User: How does this starting nanobody sit on its target, the protein component of ribonuclease P from Bacteroidia?

Target: MQKGVGNSFGKQERLFLTKQIEQLFSEGRSVTSFPLRIQYLLVPVSDQSPSKVLFSVPKKRFKRAVKRNLIRRKMREAFRLNKQQLYSLIPQGKQLLAAVVYINNEVADYQSVEKAIIKAFDKLKVRLEECKV

Starting nanobody: EVKLVESGGGLVQPGGSLRLSCAASGGDVYFIFQGWYRQTPGKQRDLVADISRNGNTFYGDSVKGRFTISRDNTKNTVYLQMNSLKPEDTAVYYCARLAFPTSDADIEFLFYWGQGTQVTVSS

Predicted complex (target, then binder):
Amino acid sequence: MQKGVGNSFGKQERLFLTKQIEQLFSEGRSVTSFPLRIQYLLVPVSDQSPSKVLFSVPKKRFKRAVKRNLIRRKMREAFRLNKQQLYSLIPQGKQLLAAVVYINNEVADYQSVEKAIIKAFDKLKVRLEECKV
Amino acid sequence: EVKLVESGGGLVQPGGSLRLSCAASGGDVYFIFQGWYRQTPGKQRDLVADISRNGNTFYGDSVKGRFTISRDNTKNTVYLQMNSLKPEDTAVYYCARLAFPTSDADIEFLFYWGQGTQVTVSS
């Protein structure tokens, strides 16, 4: 029985395989809730995880790793705390590939990041309900 | 270093058309996505349209059917054809590009913004 399914964010939920990332950005769609852009794609399941997610902060505007890691942690935490409302809409037999990309030039506080995640999820829910089969 | 330059903005009457261009210079970068965002004062940037590496397009609900995104890879340029313009389309339009990372171990995308071009729809 898989442990840590609730609000945990386990290793199996990480998107890191190059071919999956390429598929996500070639075939996927996006929603934007500034300062976040979420690329997403529903694919056939590959394991028991409902999703594979990555969090990216572009180096061009944030050359110091400390700042990138801070922003990445905010995005990951906000996603983790809110993900179940999104996961409940994933069709049986499907798995969600997602990339959460930070697109602002300035560091946002946690409250702003969480608000953006919640708004992006509202948009995603609409898109996922359109894909029900 | 990649630089994105928008052009083609201006003043147009309601019902009119404009074509925005976004040319990239200063580097040889393969994009994953190219797109357009817009912003009115005091509000956040909203996605208008984007086009993927494979040519798949997406449009915001308020512009679907009126705007068309296209690209010319030989000129490294992305276009936004805006038809049937409304006063609500008045905004600064920014082009944006996302480049694919080359690292096997780290996913560090490169996201570029242009400086923006003003579009004003008014009689």

Reply: The nanobody's CDR3 lays Leu98, Ile107 and Phe109 on a hydrophobic patch around target Ile21 and Phe25, while its Glu108 pairs with target Arg68 and Arg72. CDR1 also meets target Phe25, Asp50 in CDR2 pairs with target Arg37, and the framework covers target Thr32, Phe34 and Ile103. Numbering is sequential along each chain, without an antibody scheme. All structures and binding effects here are computed, not measured.

User: What do E108M and F109E do in the first trial?

Reply: Predicted binding is weaker. The edits remove the charge that pairs with target Arg68 and Arg72, and the ring lying against target Ile21, Phe25, Leu54 and Ser56. Either loss could matter, but the variant cannot be placed reliably, so its contacts are unknown.

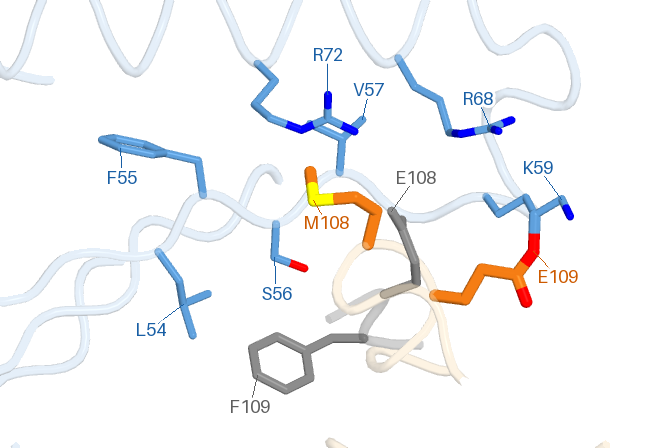
E108M and F109E near target Leu54, Ser56, Arg68 and Arg72, with old side chains gray, new ones orange and target residues blue. Here and below, any dashes link polar atoms that lie close in one sampled model; the text follows the consensus of the predictions, so the two can differ.

User: What about I32L with F100Y?

Reply: This pair is superior by the score and becomes the parent sequence, the base for further edits. Binder Leu32 keeps the contact with target Phe25. Binder Tyr100 only grazes target Ile21, where phenylalanine rested on both Ile21 and Glu22, and binder Ser52 gains a hydrogen bond to the backbone of target Ser26. Neither edit can be credited alone.

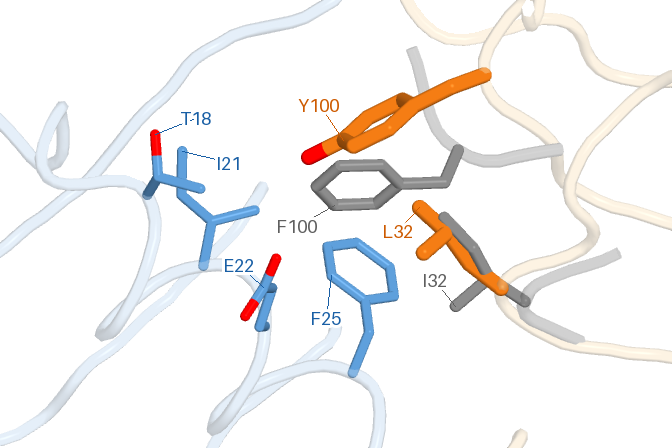
I32L and F100Y with target Thr18, Ile21, Glu22 and Phe25.

User: How do S52L and L98W fare?

Reply: They make predicted binding far weaker, with no dependable placement. Leucine lacks the hydroxyl that binder Ser52 offers target Ser26, and tryptophan may be too bulky where binder Leu98 meets target Phe25.

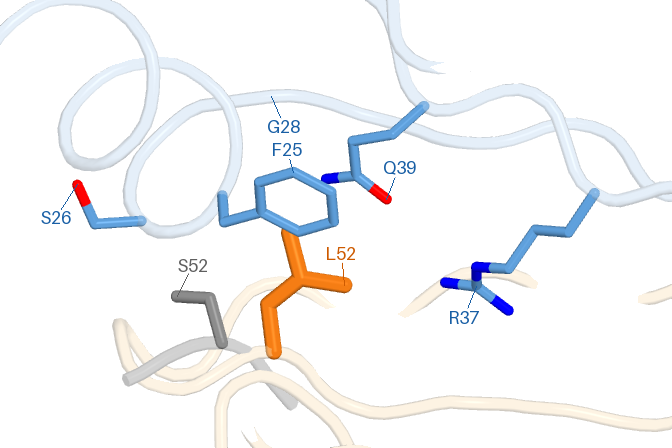
S52L with target Phe25, Ser26, Gly28 and Arg37.

User: And N54D with Y112R?

Reply: The variant is far inferior by the score, and its position is uncertain. In the parent sequence, binder Asn54 touches target Ser26, and binder Tyr112 lies against target Lys60. Arginine could repel that lysine, though the aspartate may contribute too.

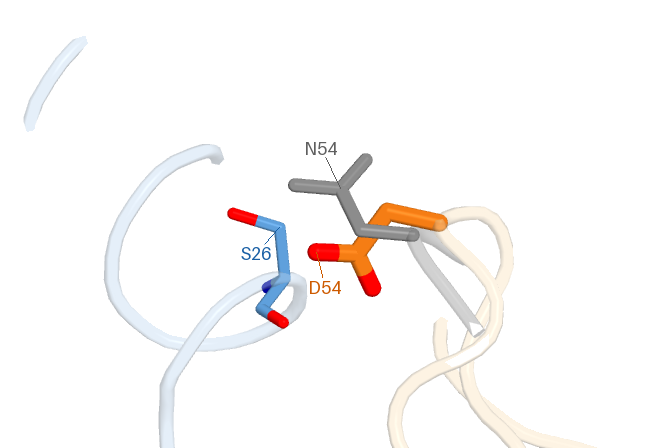
N54D beside target Ser26, with the variant overlaid on the parent's pose.

User: What happens with F33G alone?

Reply: Predicted binding weakens. Binder Phe33 leans on target Arg37, whereas glycine holds no lasting contact. A new contact between binder Glu1 and target Lys60 apparently does not make up for the ring.

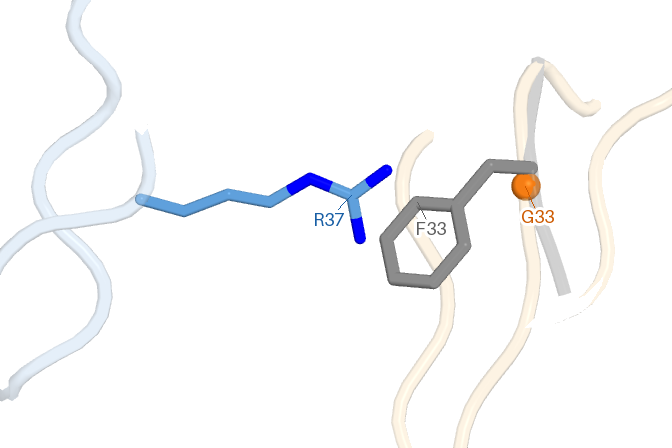
F33G beside target Arg37.

User: What comes of D50M and F109R?

Reply: By the score, they are far inferior. Methionine cannot reproduce binder Asp50's salt bridge to target Arg37 or its hydrogen bond to target Ser30, and arginine brings charge to a position facing hydrophobic residues. Both are plausible costs, but no trustworthy pose emerges.

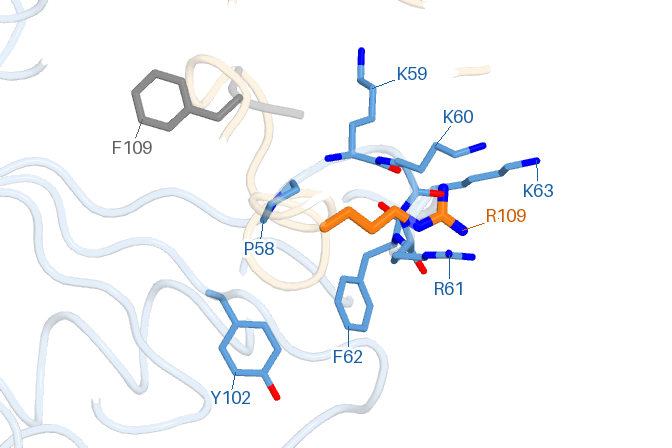
F109R overlaid on the parent's pose, with target Pro58, Lys59, Lys60 and Arg61.

User: And D50T with F109W, at the same positions?

Reply: Predicted binding is again far weaker, with the placement unresolved. Tryptophan stays aromatic but may crowd target Phe25 and Leu54, while threonine gives up the charge facing target Arg37. The trial cannot separate these effects.

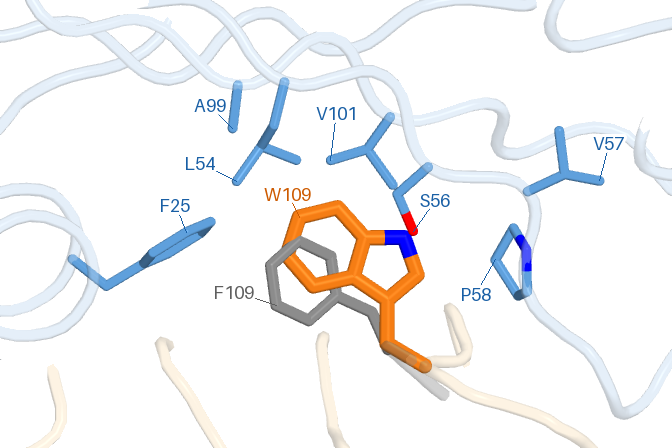
F109W overlaid on the parent's pose, with target Phe25, Leu54, Ser56 and Val101.

User: How does F33Y with L98V compare?

Reply: It is far inferior to the parent sequence by the score. Tyrosine adds a hydroxyl to the ring beside target Arg37, and the shorter valine may fail to reach target Phe25. Without a reliable model of the complex, both explanations are tentative.

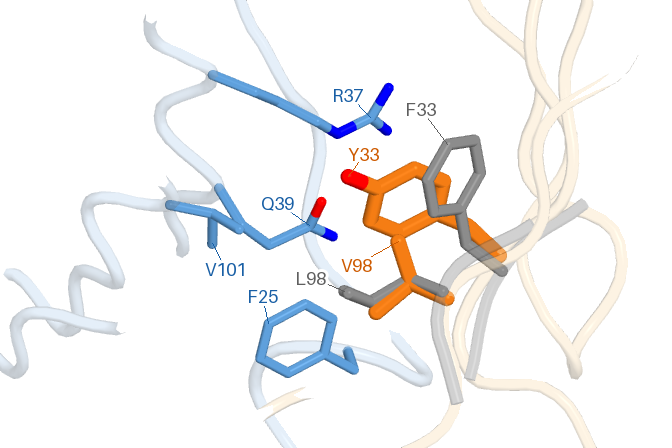
F33Y and L98V with target Phe25, Arg37, Gln39 and Val101.

User: What if L98V comes with F111K?

Reply: Far weaker predicted binding follows, also without a settled pose. Lysine replaces a ring resting on target Pro58 and Ile103, probably a poor exchange on that nonpolar surface. Both trials containing L98V fare badly, but neither isolates it.

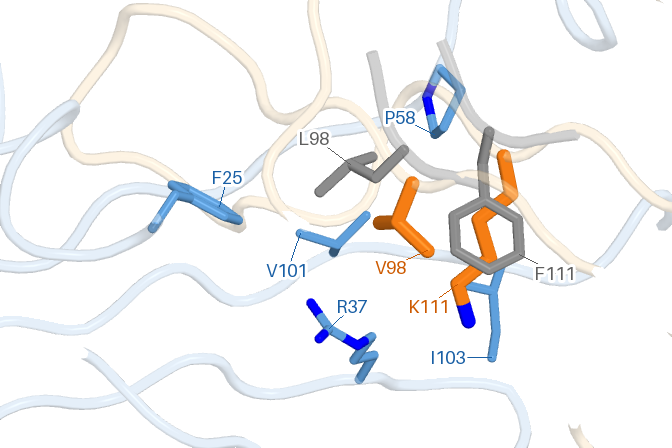
L98V and F111K overlaid on the parent's pose, with target Phe25, Pro58 and Ile103.

User: What do F33D and F58D do?

Reply: Predicted binding is essentially unchanged, and the parent sequence stays. Binder Asp33 and Asp58 form salt bridges with target Arg37 and Arg127, respectively, which the rings previously touched. The binder also gains contacts with target Lys60 and Phe34, but loses those with Ser26 and its salt bridge to Arg68. The gains and losses may cancel.

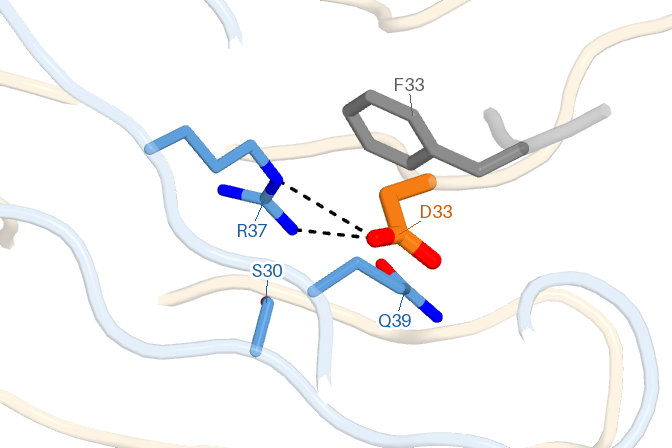
F33D with target Ser30, Arg37 and Gln39.

User: What about L110E?

Reply: Predicted binding is far stronger, and this variant becomes the parent sequence. Binder Leu110 only brushes target Lys60. Glutamate lies along target Pro58, Lys59 and Lys60 and hydrogen-bonds to the backbone of both lysines. A carboxylate probably suits this loop because it can accept bonds from backbone amides amid positive charge. Binder Asp46 also gains a salt bridge to target Lys123, while the contacts with target Ser26 disappear and binder Phe111 leaves target Pro58.

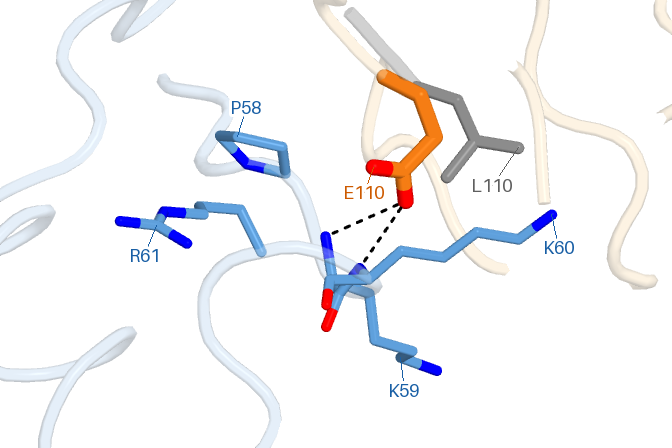
L110E with target Pro58, Lys59, Lys60 and Arg61.

User: How do D28I and F109L fare on that background?

Reply: The pair is far inferior by the score. Binder position 28 has no stable target contact before or after. Binder Leu109 keeps the ring's contacts with target Phe25 and Ser56 but loses Val101, and binder Phe33 leaves target Gln39. Poorer filling of the hydrophobic patch is a likely cause, though D28I could act indirectly.

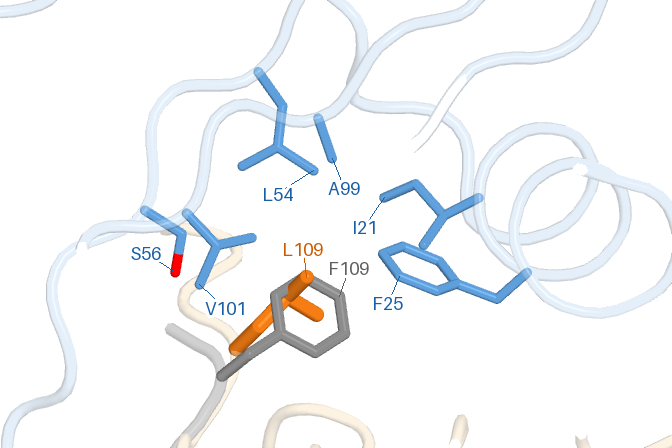
F109L with target Phe25, Leu54, Ser56 and Val101.

User: And D106Q with E108W?

Reply: These give weaker predicted binding. Binder Trp108 still touches target Lys59 but cannot form the salt bridges to Arg68 and Arg72, and neither residue at binder position 106 engages the target steadily. The lost charge pairing may outweigh gains elsewhere, including a bridge from binder Glu1 to target Lys60.

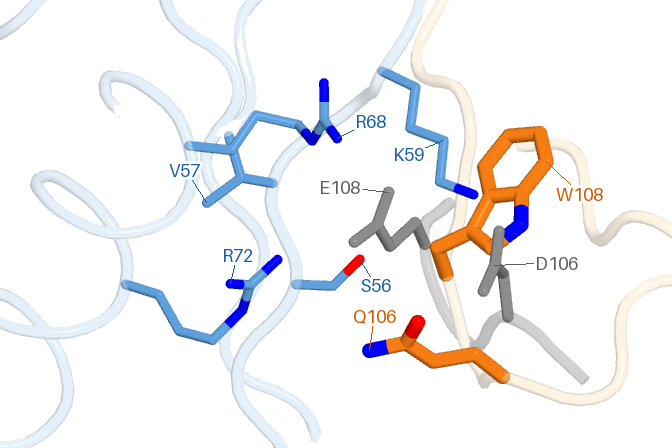
D106Q and E108W with target Lys59, Arg68 and Arg72.

User: What does F111L do by itself?

Reply: It is inferior by the score. Binder Leu111 touches target Pro58 as well as Ile103, but binder Glu110 loses its own contact with that proline, and the salt bridge to target Lys123 goes. The ring may help hold the surrounding interface in place.

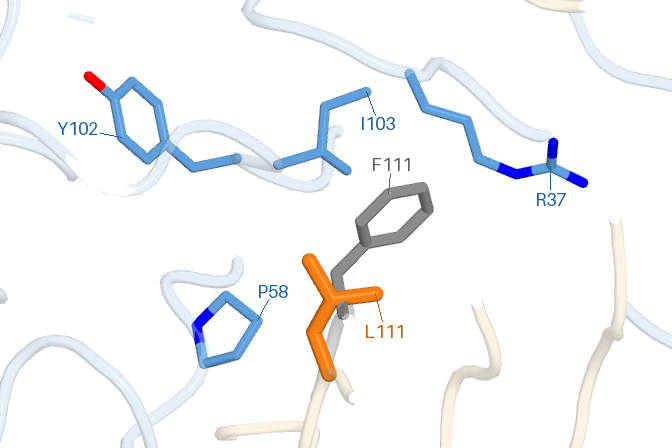
F111L with target Arg37, Pro58, Tyr102 and Ile103.

User: What if F58N accompanies F111L?

Reply: Predicted binding is weaker than for the parent sequence here too. Binder Asn58 trades the ring's contact with target Arg29 for hydrogen bonds to Ser30. Binder Leu111 again reaches target Pro58, while binder Glu110 loses that contact and its bond to the backbone of target Lys59. The new polar contacts seem insufficient to offset F111L.

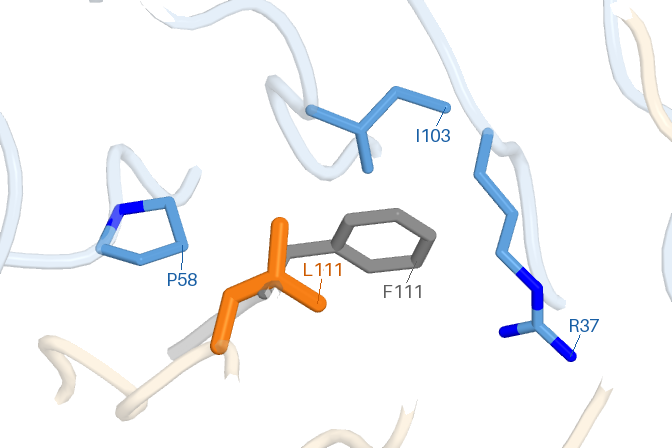
F111L with target Arg37, Pro58 and Ile103.

User: What is the effect of F31I?

Reply: The result is inferior by the score. Neither side chain makes a persistent target contact. Binder Asn54 gains contacts with target Ser26 and binder Phe33 loses target Gln39, but these shifts do not clearly explain the outcome.

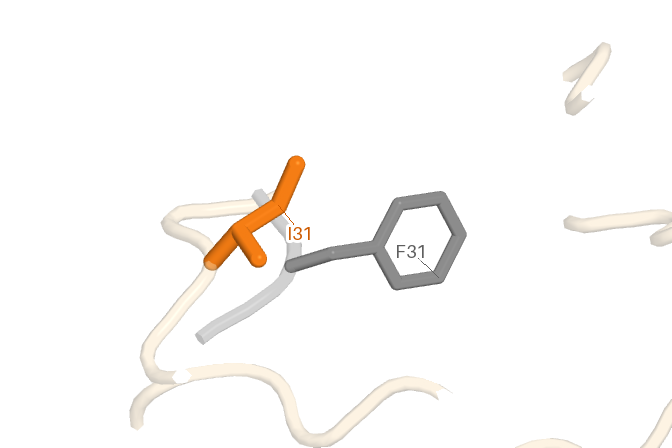
F31I, with no target residue near enough to be drawn.

User: Which design is best overall?

Reply: The one carrying I32L, F100Y and L110E. Its predicted binding is far stronger than the starting design's, and its interface is modelled with moderate confidence.

Final nanobody: EVKLVESGGGLVQPGGSLRLSCAASGGDVYFLFQGWYRQTPGKQRDLVADISRNGNTFYGDSVKGRFTISRDNTKNTVYLQMNSLKPEDTAVYYCARLAYPTSDADIEFEFYWGQGTQVTVSS

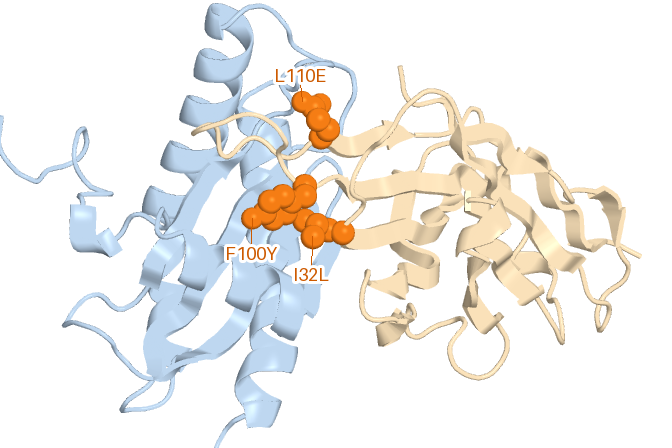
The final complex, with the target pale blue, the binder pale orange and side chains that differ from the start as orange spheres.

User: What does this target want from a binder?

Reply: The predictions favor a hydrophobic core flanked by acidic residues. The clearest evidence is for glutamate at binder position 110, against the backbone of target Lys59 and Lys60. Binder Glu108 pairs with target Arg68 and Arg72, and binder Asp50 with target Arg37, while binder Leu98 and Phe109 cover target Phe25. Support for keeping those four comes only from paired edits.

Single edits favor phenylalanine at binder position 111, against target Ile103, and at 31, for unclear reasons. Binder position 33 appears to need a side chain that engages target Arg37, either phenylalanine or possibly aspartate. The predictions argue against removing the paired acids, adding positive charge to CDR3, or resizing the hydrophobic side chains at binder positions 98, 109 and 111.